Engineer: The target is a UTRA domain-containing protein from Propionibacteriales, possibly just one domain of it: MDSHVLEAGHAPTPFTAAEIRDATRVGKSITRRVESAGAEPFLLISTYVECDDAGATLERSRRSLDGAPLGEPQVLKATWLDLQRHASFAAADTTIEPVRIETAIGPLDCLRYTVRDGGTDEIFWFATSLPGMPIQQLTRTDGQIVESVLVVDYTT

The starting antibody Fv has a heavy chain (HC) and a light chain (LC): VH: EVQLQQSGPELVKPGASVKVSCKASGYTFIKAIIYWVKQSHGKSLEWIGYIKRQTRKTSYNQKFKGKATLTVDKSSSTAFMHLNSLTSEDSAVYYCARLYFDWVQFDDYWGQGTSVTVSS VL: DIVLTQSPASLAVSLGQRATISCKASQSLLKDNRNYLNWYQQKPGQPPKLLIYAASYRMSAIPARFSGSGSGTDFTLNIHPVQEEDAATYYCQQSLEVPYTFGGGTKLEIK

Modelled complex:
């Protein structure tokens, strides 16, 4: 079943589990720059190292901006449904808007998810041509950006 | 950085109620699910239930339905567990926890535990 | 409710040797090629800490000397080589269906 709605009262996800699976093969790798208030920025590299019908295995590694490893890589196993579920938010707190943005990997047509929770907003941009994780994400608390996650490299 | 700080130890009489708090420091994950776990002295861990911070939806272990009530206060980033009609069998350490898994991180976070002692 | 039976209840292992801990589930924890079985470590006076999820996948910053294996109803946690800081109680937990039950625990001592 390829529903965009995973739970009663939730907004539709930008992609189904099947769409994420069909856009993903071994070797897909996404590099993101992570920047949090009060912390050193770093690169987060996610590489798909195994894929089957039920899910994927990812290797996540962290590097400083000059390329030095930050700790050991983490190996993660997730079902395609788990990966879809990351984007499943309560509908009452979620606004979805089509937008076109300029990114480090070029211009992209996106669905922008704004998820509100008291004084905190989490904002996600999902490129419709690139099923999977958001290519851009911001966390805003009391009007201030406290975290940004921006794609800087994307290989399939 | 996220840490969970629980309220201090409680010494209470049978029949009383207690409210255990669990406050997240740092910024708060909107999709947080807060789990509660009981550990009686010298015994294993018992799963009590969860509350979804965003929707306030709850799920309870049937054993604790009617005993425990889970709530959240979004403005203070605090989750609460209310235990009513306390007996000596409720004496335990109670933990709040969350497991967080998204596109950036996969971590578990636990509070330090709250000791509840029920004595006559 | 799914019952998890751990064995042994306690064990003492010499520094540098292997500790092996078993967890058996009353029903299969395998769904969609994923085992919904976690391992936790708890040191005295501390909260539990998740070591391994999905039977065999280590959490961030967990040393490679911790490894999990097994599928369906039979699971194993191995610690090799055992170090002083590994003295703790270890719990398995299933995350397949509510209530997310724990095993009875296995106390590891370093002799």
């Amino acid at each position: 079943m390829d529903s965009h709605v995973l739970e009663a009262g939730h907004a539709p996800t930008p992609f189904t589990a099947a769409e994420i699976r069909d856009a993903t093969r071994v070797g897909k790798s996404i590099t993101r720059r992570v920047e949090s208030a009060g912390a050193e920025p770093f690169l987060l590299i996610s590489t798909y190292v195994e894929c089957d019908d039920a899910g994927a295995t990812l290797e996540r590694s962290r590097r400083s901006l000059d390329g030095a490893p930050l700790g050991e890589p983490q190996v993660l196993k997730a079902t395609w449904l788990d990966l879809q579920r990351h984007a499943s938010f309560a509908a009452a707190d979620t606004t979805i808007e089509p937008v076109r943005i300029e990114t480090a990997i070029g211009p992209l047509d996106c669905l922008r998810y704004t998820v509100r929770d008291g004084g905190t907003d989490e904002i996600f941009w999902f490129a419709t041509s690139l099923p999977g994780m958001p290519i851009q994400q911001l966390t805003r608390t009391d009007g201030q950006i406290v975290e940004s996650v921006l794609v800087v490299d994307y290989t399939t | 950085e996220v840490q969970l700080q629980q309220s201090g130890p409680e010494l209470v009489k049978p029949g009383a109620s207690v409210k255990v708090s669990c406050k997240a420091s740092g910024y708060t994950f909107i999709k947080a699910i807060i789990y509660w776990v009981k550990q009686s002295h010298g015994k294993s861990l018992e799963w009590i239930g969860y509350i979804k911070r965003q929707t306030r939806k709850t799920s309870y272990n049937q054993k604790f339905k009617g005993k425990a009530t889970l709530t959240v206060d979004k403005s203070s980033s605090t989750a609460f567990m209310h235990l009513n009609s306390l007996t000596s069998e409720d004496s335990a350490v109670y933990y709040c926890a969350r497991l967080y898994f998204d596109w950036v991180q996969f971590d578990d976070y636990w509070g330090q535990g709250t000791s509840v002692t029920v004595s006559s | 409710d799914i019952v998890l039976t751990q064995s042994p209840a306690s064990l003492a292992v010499s520094l540098g040797q292997r500790a092996t801990i078993s967890c058996k589930a009353s029903q299969s924890l395998l769904k969609d090629n994923r085992n919904y079985l976690n391992w936790y470590q708890q040191k005295p006076g501390q909260p539990p800490k998740l070591l391994i999820y999905a039977a065999s996948y280590r959490m961030s910053a967990i040393p490679a000397r911790f490894s999990g294996s097994g599928s369906g109803t039979d699971f194993t946690l191995n610690i090799h080589p055992v170090q002083e800081e590994d003295a703790a109680t270890y719990y398995c937990q299933q995350s397949l269906e509510v209530p997310y039950t724990f095993g009875g625990g296995t106390k590891l001592e370093i002799k």

With each chain numbered sequentially, how does it sit?

Analyst: Every structure and effect here comes from prediction, not measurement. HC CDR-H3 lies against target Leu76, His86, Phe124 and their neighbors. HC Lys52 and Arg53 form salt bridges with target Glu7 and Asp117, while the LC meets the target strand around Lys77.

Engineer: What does HC Thr55Asp/Asp102Phe with LC Tyr57Arg do? Thr55 grazes target His10 and Ala90, Asp102 makes a backbone hydrogen bond with target Arg60, and Tyr57 packs against target Val75 and Lys77.

Analyst: It is computed to be strongly unfavorable. HC Phe102 reaches target Phe124 but drops the Arg60 bond, and HC Lys52 loses its salt bridge. LC Arg57 keeps only Val75, perhaps repelled by Lys77.

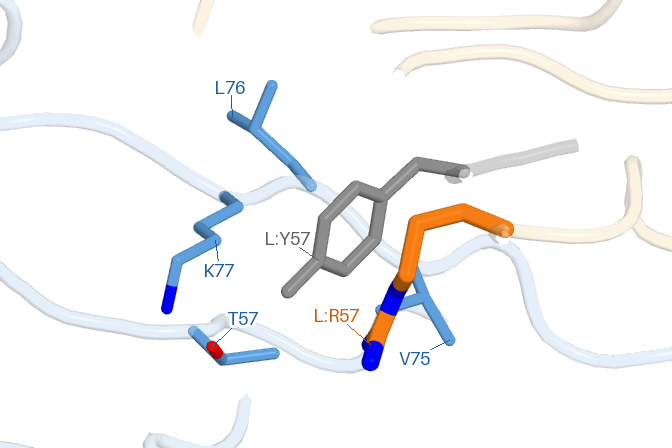
LC Tyr57Arg beside target Val75, Leu76 and Lys77, with the old side chain gray, the new one orange and target residues blue. Each close-up shows one of several predicted models, with close polar atoms joined by dashes; the text follows the consensus of the predictions, so the two can differ.

Engineer: And HC Trp103Glu with LC Asn33Val? Trp103 nestles among target His86, Ala87, Phe124, Phe126, Met133 and Pro134; Asn33 brushes target Asp52, Ala54 and Lys77.

Analyst: The predicted effect is sharply negative, with no reliable binding arrangement emerging. Putting a charge into that largely hydrophobic pocket is the likelier cause.

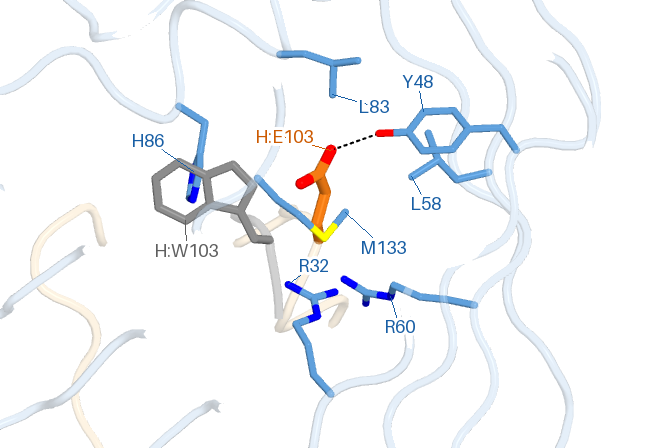
HC Trp103Glu with target Arg32, His86 and Met133.

Engineer: HC Lys52 pairs with target Glu7, and LC framework Tyr53 covers target Leu76 and hydrogen-bonds to the Lys77 backbone. What about HC Lys52Asn with LC Tyr53Val?

Analyst: The calculation heavily disfavors it and cannot place the antibody with confidence. Asparagine lacks the charge and valine the hydroxyl, so either loss could matter.

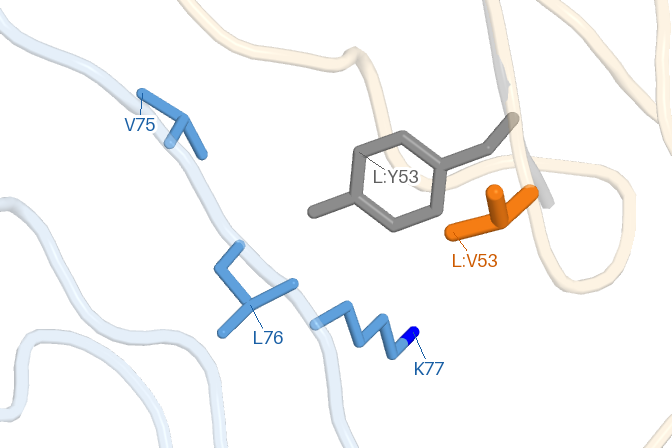
LC Tyr53Val near target Val75, Leu76 and Lys77.

Engineer: How about HC Thr55Gln with LC Tyr36Asp? Thr55 only skims target His10 and Ala90, as Tyr36 does target Thr79.

Analyst: The predicted effect is roughly neutral. HC Gln55 hydrogen-bonds to His10, while LC Asp36 makes no lasting contact. Both positions seem peripheral.

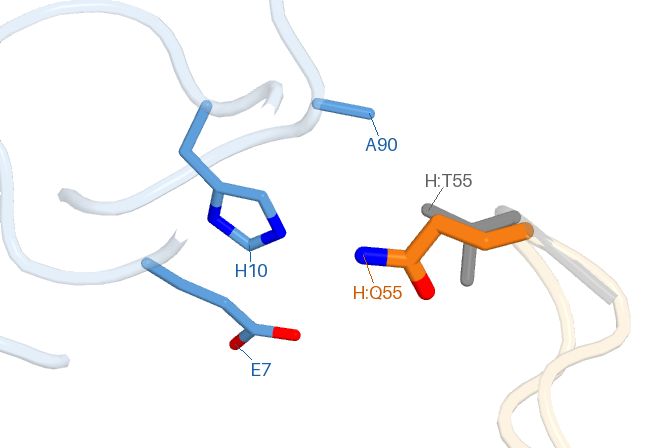
HC Thr55Gln near target Glu7, His10 and Ala90.

Engineer: Next is HC Phe106Met with LC Tyr57Phe. Phe106 rests on target Leu76, and Tyr57 on target Val75 and Lys77.

Analyst: This is predicted to destabilize the complex. Both replacements keep those partners, though HC Lys57 loses its bond to the target Ala8 backbone. The local contacts offer no clear explanation.

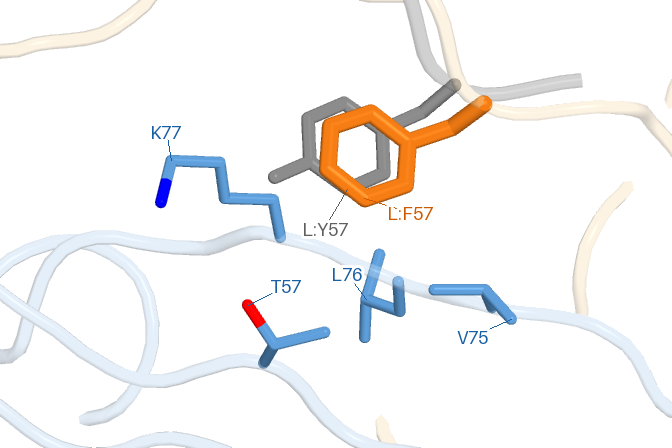
LC Tyr57Phe beside target Val75 and Lys77.

Engineer: What about HC Phe101Trp/Asp102Asn? Phe101 packs against target Ala78 and His86, with a backbone bond to the latter; Asp102 has its backbone bond to target Arg60.

Analyst: The calculation favors it, and it becomes the parent sequence. HC Trp101 gives up that backbone bond but extends its packing to target Asp82, while Asn102 retains the Arg60 bond. The broader ring may fill the site better, though the mutations are not separated.

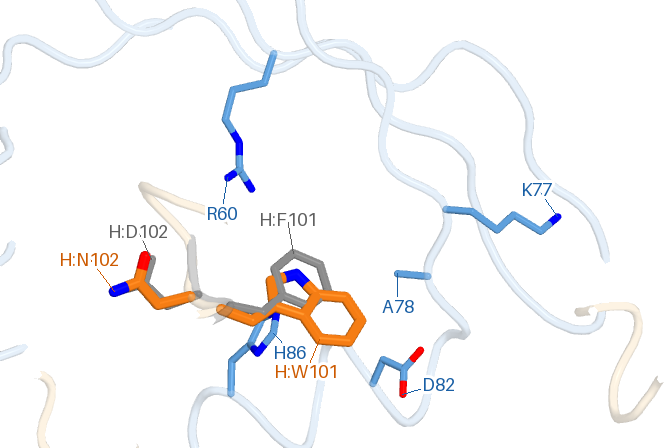
HC Phe101Trp/Asp102Asn with target Arg60, Ala78, Asp82 and His86.

Engineer: LC Arg34 forms a salt bridge with target Asp82, and LC Tyr36 lies just within reach of target Thr79. What does Arg34Ser/Tyr36Arg do?

Analyst: It is computed to be unfavorable. Ser34 finds no steady partner, Arg36 remains marginal, and HC Trp101 slips off Asp82. Serine probably gives up the bridge without offering anything in exchange.

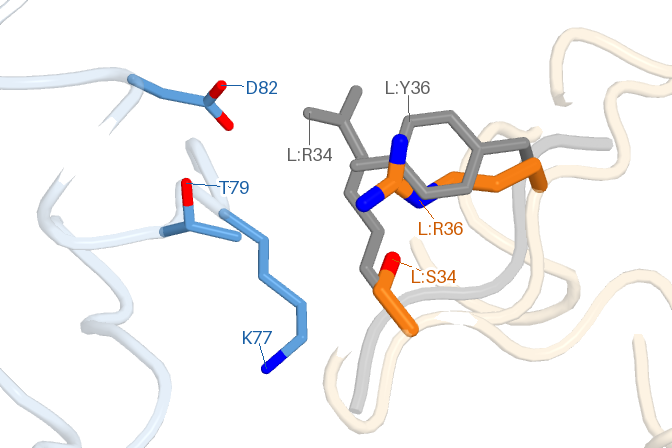
LC Arg34Ser/Tyr36Arg near target Lys77, Thr79 and Asp82.

Engineer: And LC Tyr57His/Ser60Pro? Tyr57 still spans target Val75 and Lys77, while Ser60 grazes target Gln74.

Analyst: The predicted effect is negative. Pro60 packs against Gln74, but His57 loses Lys77, as does LC Tyr53's hydrogen bond. A smaller ring may cover this strand less well.

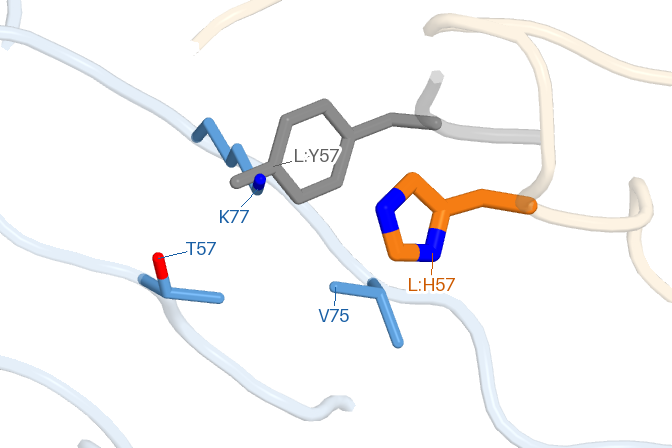
LC Tyr57His beside target Val75 and Lys77.

Engineer: LC Tyr53 now hydrogen-bonds to the backbone of target Val75 and Lys77, the residues under LC Tyr57. How does Tyr53Lys/Tyr57Leu fare?

Analyst: It is predicted to destabilize the complex severely. Leu57 packs along target Val75 to Lys77, but Lys53 has no stable contact, and HC Trp101 loses target Ala78 and Asp82. The tyrosines may help seat both chains.

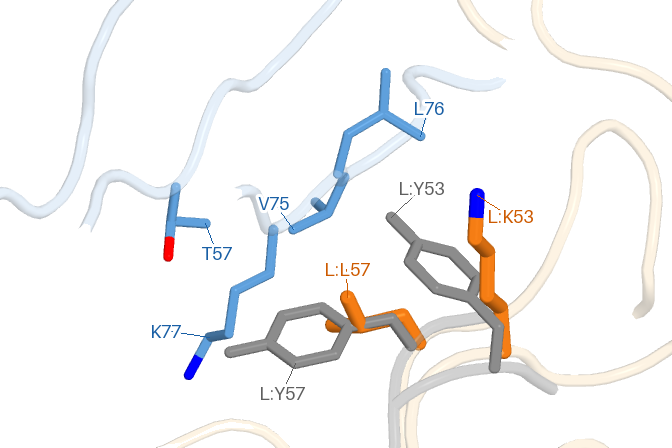
LC Tyr53Lys/Tyr57Leu along target Val75, Leu76 and Lys77.

Engineer: What of HC Arg56Glu/Trp101Tyr/Asn102Asp? Arg56 has no steady partner, Trp101 covers target Ala78, Asp82 and His86, and Asn102's backbone bonds to target Arg60.

Analyst: This variant is strongly disfavored by the calculation. HC Glu56 stays free and Asp102 keeps the Arg60 bond, but Tyr101 hardly reaches His86, and HC Lys52's salt bridge disappears. Losing the tryptophan's packing is a plausible cause.

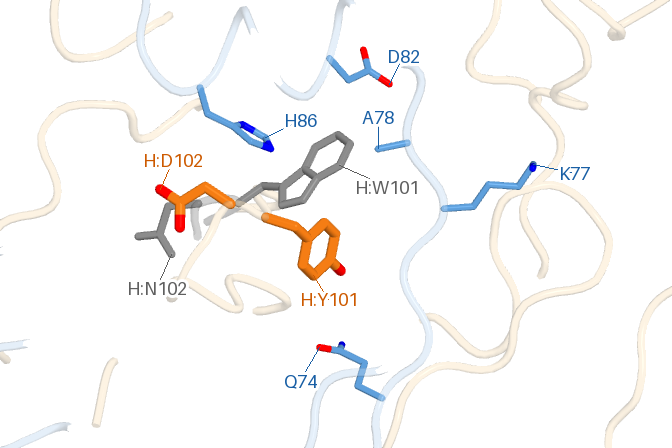
HC Trp101Tyr/Asn102Asp near target Ala78, Asp82 and His86.

Engineer: And HC Arg56Glu/Gln105Arg with LC Arg34Ile? Arg56 is unengaged, Gln105 brushes target Arg60, and Arg34 bridges to target Asp82.

Analyst: This is predicted to stabilize the complex and becomes the parent sequence. HC Arg105 forms a salt bridge with target Glu147, while Glu56 still has no partner. LC Ile34 packs against target Lys77, Ala78 and Thr79, so unlike serine it may compensate for the lost bridge. Either new interaction could account for the gain.

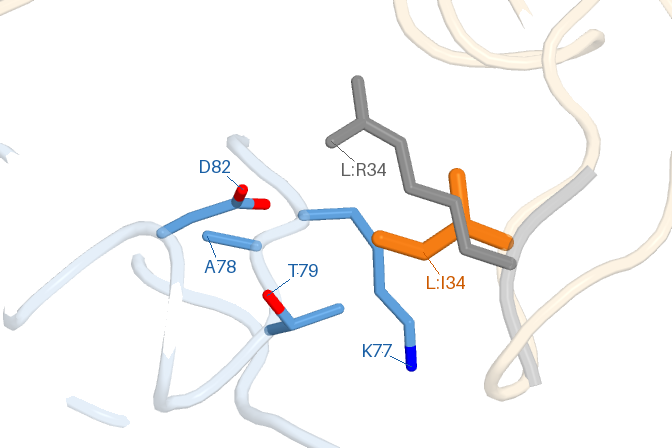
LC Arg34Ile with target Lys77, Ala78, Thr79 and Asp82.

Engineer: What about HC Phe29Leu/Ile30Leu? Phe29 skims target Glu122; Ile30 packs against target Val115 to Asp117, Thr120 and Glu122, with a backbone bond to Glu122.

Analyst: It is computed to be about neutral. Leu29 stays marginal. Leu30 shifts toward target Phe89 and Phe124, and its backbone bond moves to Asp117, apparently an even trade.

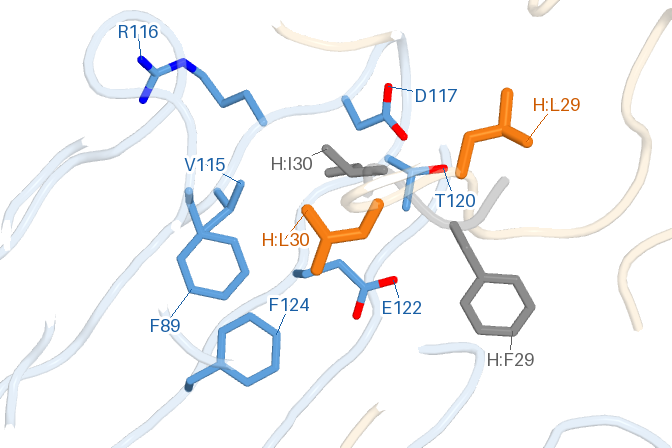
HC Phe29Leu/Ile30Leu near target Phe89, Val115, Asp117 and Glu122.

Engineer: HC Ile30 thus keeps its patch around target Val115 and Glu122, and HC Arg105 its bridge to target Glu147. How does Ile30Gly/Arg105Tyr do?

Analyst: The predicted effect is positive, making this the parent sequence. Gly30 sheds the packing and bonds to target Asp117 through its backbone. Tyr105 both packs against Glu147 and hydrogen-bonds to it, and the backbones of HC Val104 and Tyr105 engage target Arg60. A better-seated CDR-H3 may outweigh the lost packing.

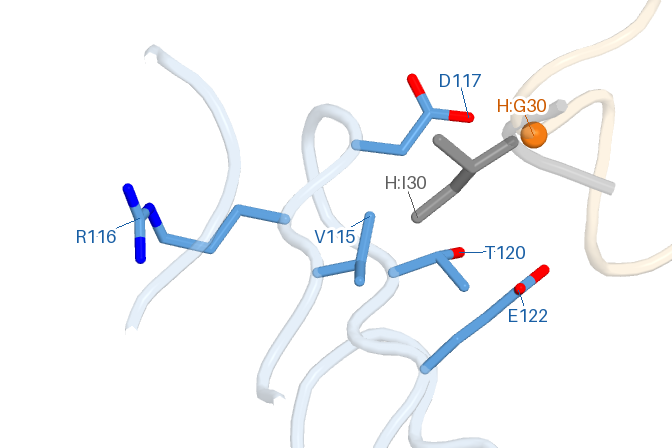
HC Ile30Gly near target Val115, Asp117 and Glu122.

Engineer: And HC Tyr27Phe/Asn102Ser/Phe106Trp? Tyr27 packs against target Thr139, Val146 and Glu147, hydrogen-bonding to Glu147. Asn102's backbone holds target Arg60, and Phe106 lies on target Gln74 and Leu76.

Analyst: It is computed to be highly unfavorable. Ser102 and Trp106 keep those contacts, but Phe27 retains only packing against Glu147, and HC Tyr105 loses its Arg60 bond. The missing hydroxyl may contribute, as may the bulkier ring at HC 106.

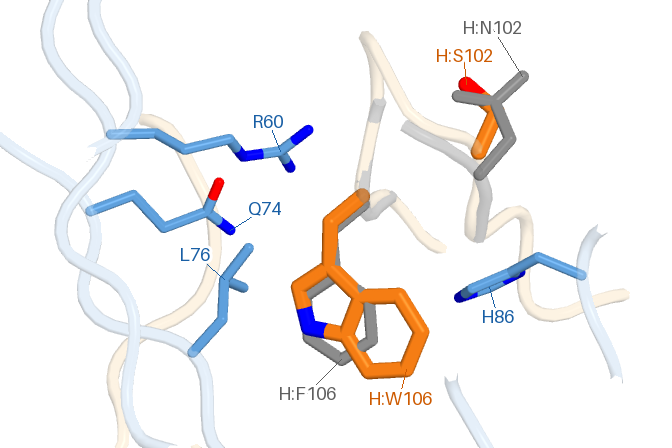
HC Asn102Ser/Phe106Trp with target Arg60, Gln74 and Leu76.

Engineer: Which design comes out best overall?

Analyst: The one carrying HC Ile30Gly/Arg56Glu/Phe101Trp/Asp102Asn/Gln105Tyr and LC Arg34Ile. It is predicted to be far more favorable than the start, with a confidently modelled interface: VH: EVQLQQSGPELVKPGASVKVSCKASGYTFGKAIIYWVKQSHGKSLEWIGYIKRQTEKTSYNQKFKGKATLTVDKSSSTAFMHLNSLTSEDSAVYYCARLYWNWVYFDDYWGQGTSVTVSS VL: DIVLTQSPASLAVSLGQRATISCKASQSLLKDNINYLNWYQQKPGQPPKLLIYAASYRMSAIPARFSGSGSGTDFTLNIHPVQEEDAATYYCQQSLEVPYTFGGGTKLEIK

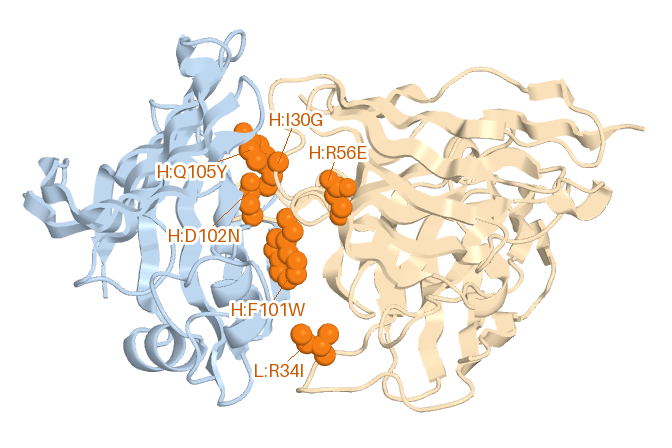
The whole final complex, with the target pale blue, the binder pale orange and side chains that differ from the start as orange spheres.

Engineer: So what does this target want from a binder?

Analyst: Mutations always came in groups, so single-position preferences are inferences. The predictions favor an aromatic CDR-H3: HC Trp103 in the pocket by target Phe124 and Met133, Trp101 across Ala78, Asp82 and His86, Tyr105 on Glu147, and Phe106 on Leu76, with the loop's backbone bonded to Arg60.

Around it, they favor LC Tyr53 and Tyr57 along target Val75 to Lys77, hydrophobic LC Ile34 by target Ala78, HC Tyr27 bonded to target Glu147, and positive HC Lys52 and Arg53 facing target Glu7 and Asp117. HC 30 and 55 look more tolerant.

The changes to avoid, by these predictions, are a charge at HC 103, a smaller ring at HC 101, replacing those tyrosines, and giving up a salt bridge with no new contact in return.